A flat stretch of protein surface poses a double chemical problem: a binder must satisfy the exposed backbone of a strand while covering the greasy side chains beside it. Our site, on the DUF234 domain-containing protein from Cecembia lonarensis, combines such strand backbone with hydrophobic residues from neighbouring strands, helices and loops. The binder is a nanobody. All structures and binding effects here are model predictions, not experimental findings.

The target sequence: MKEIITRDFSTYSGRMLEDYFIQKVKTEKKYNLIGTYWEKNNQNEIDIVAVNELKKTVLFAEVKRQKKNISLEKLKYKSLHLQKQFEGYSFTFKAFGMEDM

The starting nanobody: QVQLQESGGGLVQAGDSLRLSCTTSGSVSTIQTTGWFRQAPGEEREFGASILTSGFLLYADSVKGRFTISRDNAKNTVYLQMNSLKAEDTAVYYCAAKVNGVLMREEEIDYWGQGTQVTVSS

Structure prediction before any mutation:
Amino acid sequence: MKEIITRDFSTYSGRMLEDYFIQKVKTEKKYNLIGTYWEKNNQNEIDIVAVNELKKTVLFAEVKRQKKNISLEKLKYKSLHLQKQFEGYSFTFKAFGMEDM
Amino acid sequence: QVQLQESGGGLVQAGDSLRLSCTTSGSVSTIQTTGWFRQAPGEEREFGASILTSGFLLYADSVKGRFTISRDNAKNTVYLQMNSLKAEDTAVYYCAAKVNGVLMREEEIDYWGQGTQVTVSS
Repeated sequence: MKEIITRDFSTYSGRMLEDYFIQKVKTEKKYNLIGTYWEKNNQNEIDIVAVNELKKTVLFAEVKRQKKNISLEKLKYKSLHLQKQFEGYSFTFKAFGMEDM
Repeated sequence: QVQLQESGGGLVQAGDSLRLSCTTSGSVSTIQTTGWFRQAPGEEREFGASILTSGFLLYADSVKGRFTISRDNAKNTVYLQMNSLKAEDTAVYYCAAKVNGVLMREEEIDYWGQGTQVTVSS
């Protein structure tokens, strides 16, 4: 039983890791909207986009097993098109890894 | 100039899944954002989920994880997949569309569908 569960764990862990941090962001109760972003050509994906419409803030976040594999500069670049849709908002950028669990 | 037609509502049991469809006709290329609101009896209409033509998805935090929004551009149709339905999900579900803008504020919606009833019995 455990060996079968362990064998499949690596393919689930990326999705489960994203779900963990989505729930963690929700428990902060700072955001009323939570979503994801991708472009049709799959070039610019952002794992977490959280919005506070009252305070006009947006959090952009990436999730990876190893936090060091996340470039906040690249995340800022990936979000530029979406930032134009949030005129007047302020933006925060975060990297989440297993050490943040 | 744009018409929205919902379908897929009905009576289901708690724990069931249901897929709603919203088909857009008319000047469909003018629409940037399509989404879903719902209104329980005696309550105000509340935002559920939205999708932009660019693929940006937003969910109200109350439905994130159970509801999934998606799009079939060939059919001009947006879907709301509702899983693990609860009695409190009972509402009329409205498709809504916005020409410009990412955020679906009720007072800024350009087009509304007529609504489709979803009833979840225990």

Numbering runs sequentially along each chain, without an antibody scheme. At the outset, the binder's CDR2 pairs with a target strand, Leu57 to Thr36 and Tyr59 to Ile34, through backbone hydrogen bonds. Binder Phe56 lies against the target's Thr36, Tyr37, Val49, Leu82 and Phe86, while Val102 and Leu103 of CDR3 also meet Phe86.

Incorporating Phe56 to Tyr, Leu57 to Phe and Val102 to Glu is predicted to reduce affinity. The mutant has no reliable docked position, so its contacts cannot be read. A hydroxyl in the hydrophobic patch or a charge beside target Phe86 could be costly, but neither can be separated from the added bulk at 57.

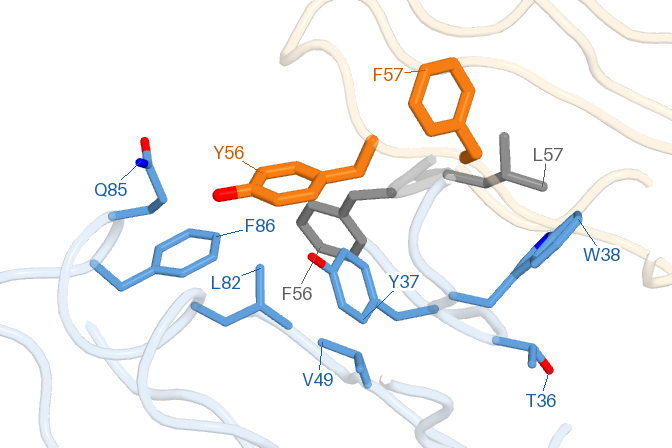
Phe56 to Tyr and Leu57 to Phe near target Thr36, Tyr37, Trp38 and Phe86, with old side chains gray, new ones orange and target residues blue. Each close-up shows one of several predicted models, with close polar atoms joined by dashes; the description keeps to bonds found in a majority of the models.

The binder carrying Ser54 to Gly, in CDR2, matches the working design in predicted binding. Serine only grazes the target from Tyr37 to Lys40, and glycine does much the same, so there seems little to lose. Serine stays.

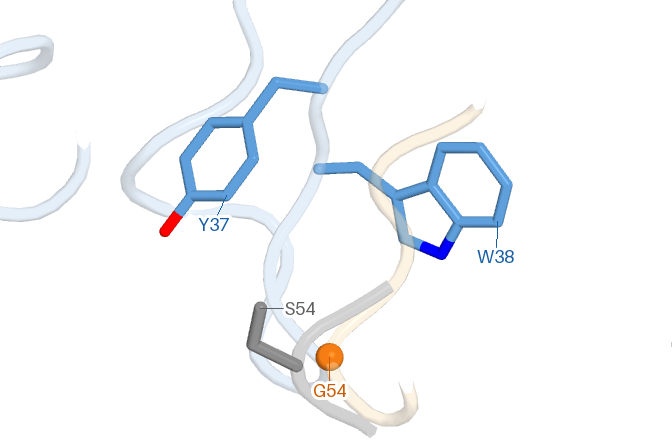
Ser54 to Gly beside target Tyr37 and Trp38.

With Tyr59 to Leu, Val102 to Leu and Arg105 to Tyr, predicted binding deteriorates. The model cannot place this mutant with confidence. The substitutions alter a strand-pairing residue, a contact with target Gln85 and Phe86, and a peripheral CDR3 position together, so the cause is unresolved.

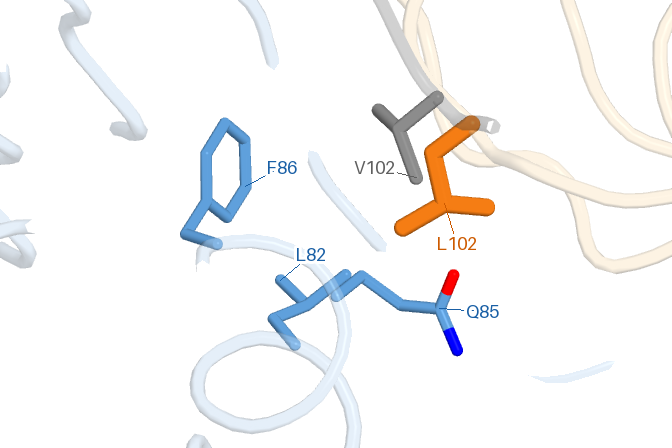
Val102 to Leu near target Leu82, Gln85 and Phe86.

In the Ser54 to Arg mutant, predicted recognition of the target is about equal to that of the working design. Arginine merely brushes target Trp38 and Glu39, forming no salt bridge. Binder Gly55 gains a backbone hydrogen bond to Trp38, without a clear benefit, and the substitution is dropped.

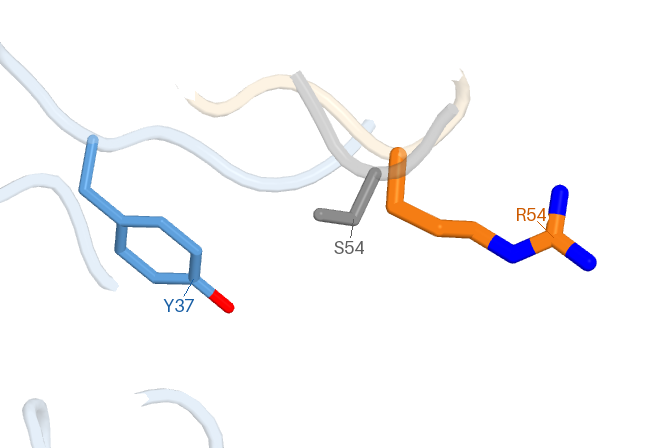
Ser54 to Arg beside target Tyr37.

Incorporating Leu52 to Glu, in CDR2, is predicted to boost affinity greatly. Leucine has no steady target contact, and glutamate only skims His81. The larger changes are nearby: binder Ser54 hydrogen-bonds to His81 and Gly55 pairs with the Trp38 backbone, while Phe56 leaves Thr36 and Leu57 loses its side-chain contact with Trp38. I infer that the loop reseats, although the contacts do not fully explain so large a gain. This becomes the working design.

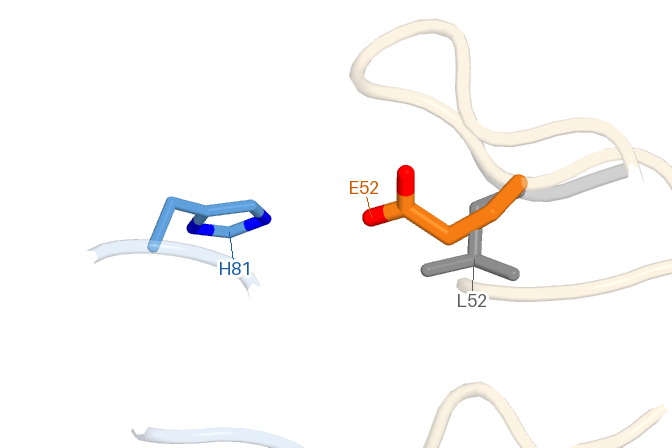
Leu52 to Glu beside target His81.

The binder carrying Phe56 to Ile, Leu58 to Phe and Gly101 to Pro falls far below the working design in predicted binding. No trustworthy complex emerges. Branching near the backbone at 56, extra bulk against target Leu33, or a stiffened CDR3 near Gln85 could each contribute.

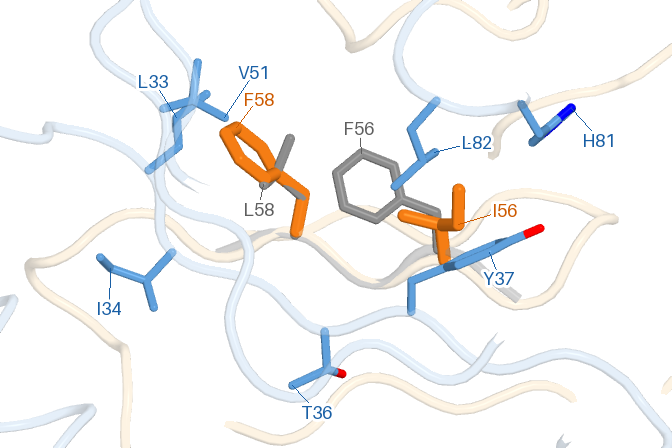
Phe56 to Ile and Leu58 to Phe, overlaid on the earlier design's pose, near target Leu33, Tyr37, Val51 and Leu82.

With Ser54 to Phe, predicted binding persists essentially unchanged. The ring rests against target His81 but cannot keep serine's hydrogen bond, and binder Glu52 now bonds to that histidine instead. The exchange may simply balance out, and serine is retained.

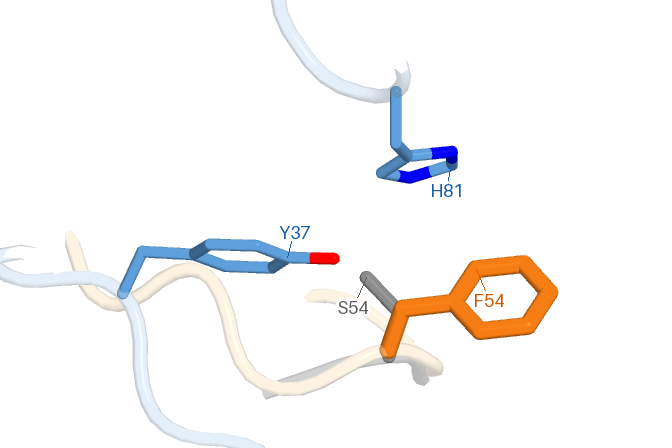
Ser54 to Phe near target Tyr37 and His81.

In the Phe56 to Leu mutant, predicted recognition improves over the working design. Leucine meets the same target residues as the ring: Tyr37, Val49, Leu82 and Phe86. Framework Asp61 loses a contact with target Asn32, which hardly explains a gain. Perhaps the smaller, more flexible side chain fits the patch with less strain. Leu56 is carried forward.

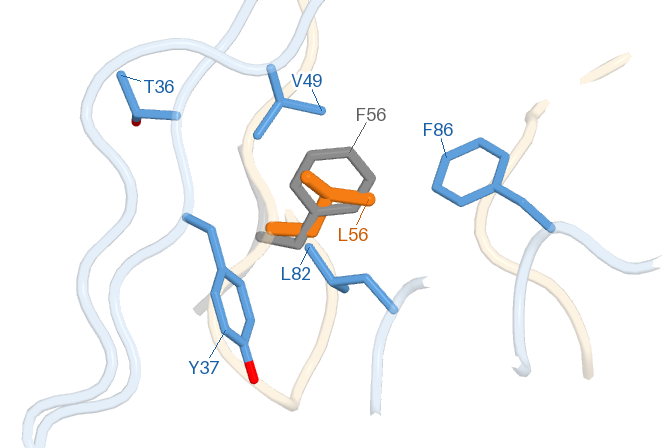
Phe56 to Leu among target Thr36, Tyr37, Val49, Leu82 and Phe86.

Incorporating Ser54 to Gly on this background is not expected to alter affinity appreciably. Serine now makes only glancing contacts, and glycine gives up those with target His81 and Leu82 at no evident cost. The working design stands.

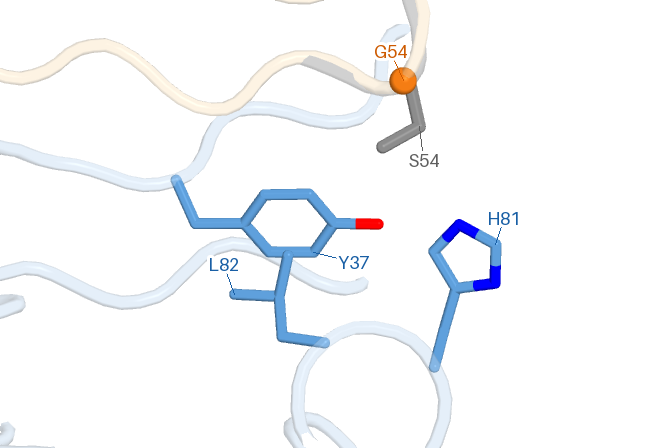
Ser54 to Gly near target Tyr37, His81 and Leu82.

The binder carrying Leu57 to Asn, Tyr59 to Trp and Leu103 to Lys badly underperforms the working design in predicted binding. Its placement is too uncertain to interpret. Both CDR2 substitutions fall on the paired strand, and lysine puts a charge where leucine meets target Phe86 and Tyr89, so several explanations remain open.

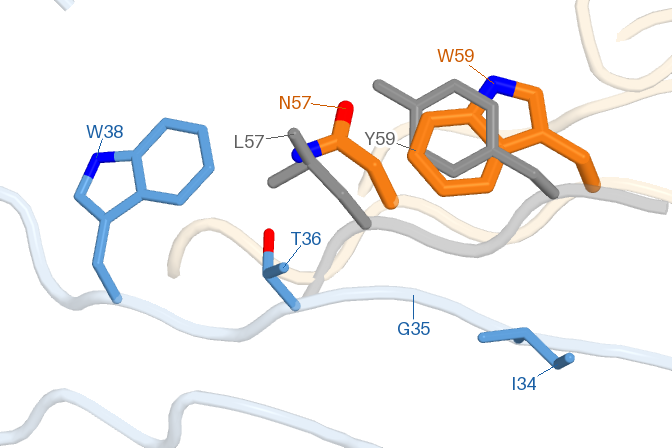
Tyr59 to Trp and Leu57 to Asn along target Ile34, Gly35, Thr36 and Trp38.

With Thr30 to Ile, Ser54 to Gly and Leu57 to Arg, predicted binding improves. Arg57 keeps the backbone pairing with target Thr36, lies along Trp38, hydrogen-bonds to that residue's backbone and forms a salt bridge with Glu39. Framework Arg71 also pairs with Glu39, and the Gly54 backbone bonds to target Asn42. Position 30, in CDR1, has no steady contact before or after. Since Gly54 alone is neutral, arginine is the likeliest contributor, but this mutant does not isolate it. All three substitutions enter the working design.

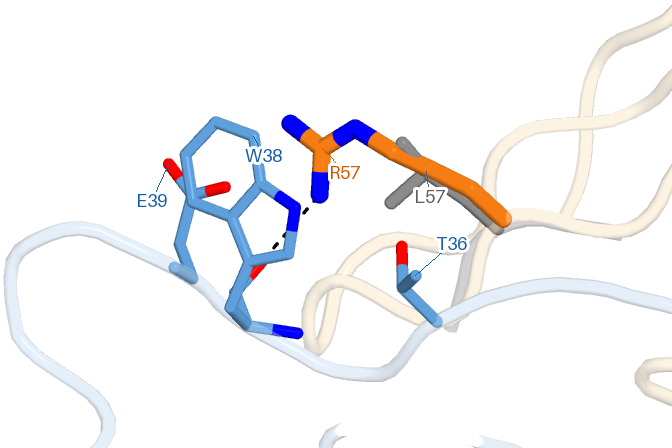
Leu57 to Arg beside target Thr36, Trp38 and Glu39.

In the Arg105 to Lys mutant, predicted recognition is about equal to that of the working design. This CDR3 arginine only brushes target Glu53 and Tyr89, and lysine keeps the charge and the faint Glu53 contact. Such a peripheral swap plausibly matters little, and arginine stays.

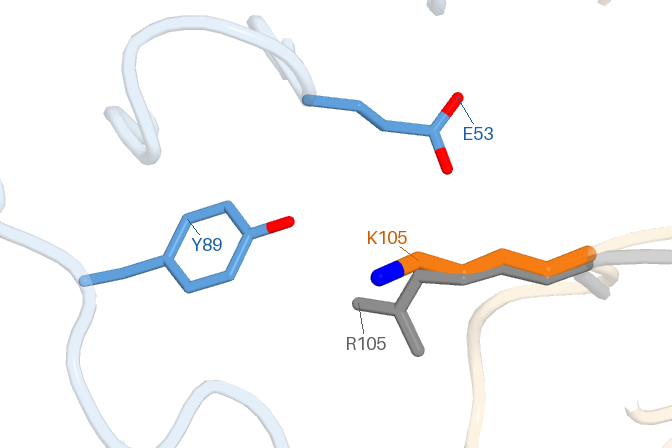
Arg105 to Lys near target Glu53 and Tyr89.

Incorporating Arg57 to Lys is predicted to reduce affinity. The backbone pairing with target Thr36 survives, but the side-chain interactions with Trp38 and Glu39 disappear, as does the bond from binder Gly54 to Asn42. Positive charge alone seems insufficient: arginine's flat guanidinium can lie against a ring while donating hydrogen bonds in several directions. Arg57 is kept.

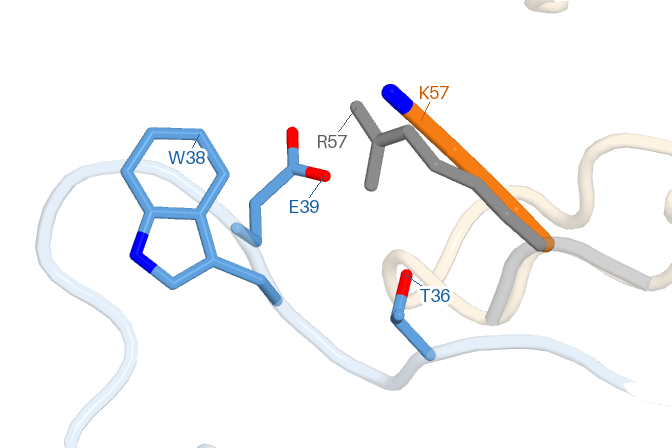
Arg57 to Lys beside target Thr36, Trp38 and Glu39.

The binder carrying Gly55 to Ala, Arg57 to Asn and Leu58 to Phe falls well short of the working design in predicted binding, by a large margin. The model finds no convincing arrangement. Asparagine lacks arginine's reach and charge, but changes beside target Trp38 and Leu33 come with it, so no single substitution can be blamed.

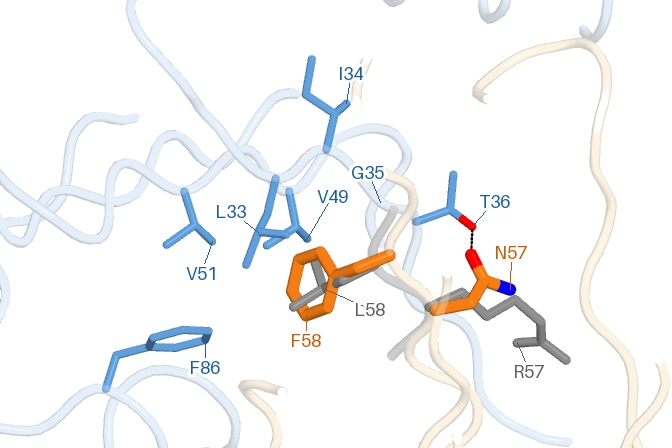
Leu58 to Phe and Arg57 to Asn near target Leu33, Ile34, Thr36 and Val51.

With the reversion Leu56 to Phe, predicted binding deteriorates. The ring meets the same hydrophobic partners, binder Glu52 gains a hydrogen bond to target His81, and Asp61 gains contact with Asn32. These additions do not explain a loss, but leucine is now preferred on two backgrounds, which suggests a better fit. It stays.

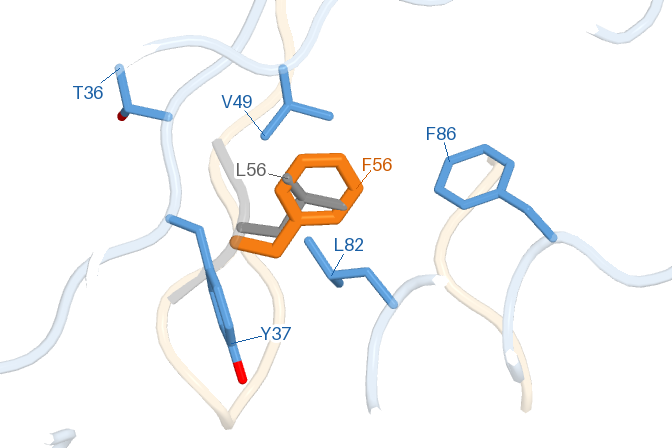
Leu56 to Phe among target Thr36, Tyr37, Val49, Leu82 and Phe86.

In the Gly55 to Asp mutant, predicted recognition is poorer than in the working design. Aspartate keeps the backbone bond to target Trp38 and settles against that residue, while binder Arg57 loses both its contact and its hydrogen bond there, and Gly54 lets go of Asn42. The new side chain probably crowds arginine, and its charge may be unwelcome near target Glu39. Glycine is retained.

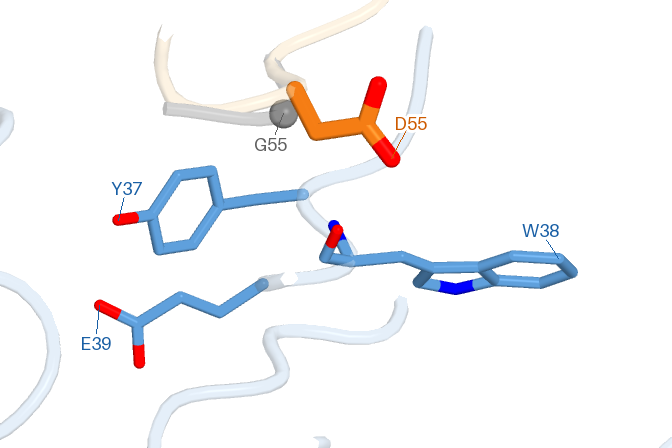
Gly55 to Asp beside target Tyr37, Trp38 and Glu39.

The best design overall therefore carries Thr30 to Ile, Leu52 to Glu, Ser54 to Gly, Phe56 to Leu and Leu57 to Arg. It is predicted to bind far better than the starting nanobody, with a confidently modelled interface.

Its sequence: QVQLQESGGGLVQAGDSLRLSCTTSGSVSIIQTTGWFRQAPGEEREFGASIETGGLRLYADSVKGRFTISRDNAKNTVYLQMNSLKAEDTAVYYCAAKVNGVLMREEEIDYWGQGTQVTVSS

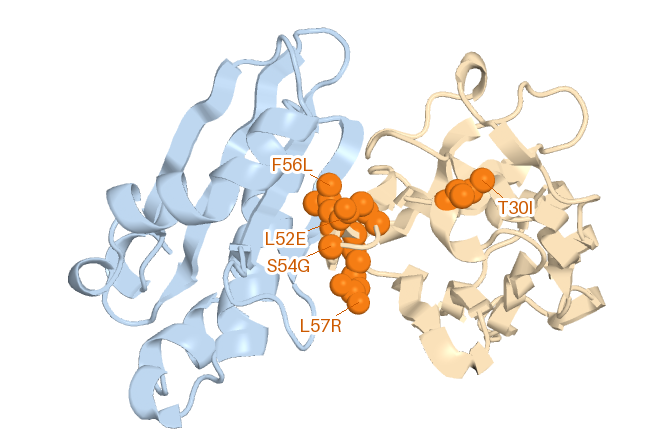
The final complex, with the target pale blue, the binder pale orange and side chains that differ from the start as orange spheres.

For this target, the predictions favor a CDR2 that pairs through binder residues 55, 57 and 59 with the backbone of target Trp38, Thr36 and Ile34. They favor glycine over aspartate at 55, leucine over phenylalanine at 56 for the patch around target Leu82 and Phe86, and arginine over lysine at 57 to engage Trp38 and Glu39. Glutamate is strongly preferred to leucine at 52, apparently through an indirect effect, while 54 tolerates varied side chains and 105 accepts either basic residue.

Around this core, binder Phe47 and Leu58 cover target Leu33, Val102 and Leu103 cover Phe86, Gln32 bonds to Gln85, and framework Asp61, Lys64 and Arg71 add polar contacts. These positions are untested individually, so keeping their chemistry is the cautious choice. Above all, the predictions argue against changing several of the strand-pairing and hydrophobic contact residues at once.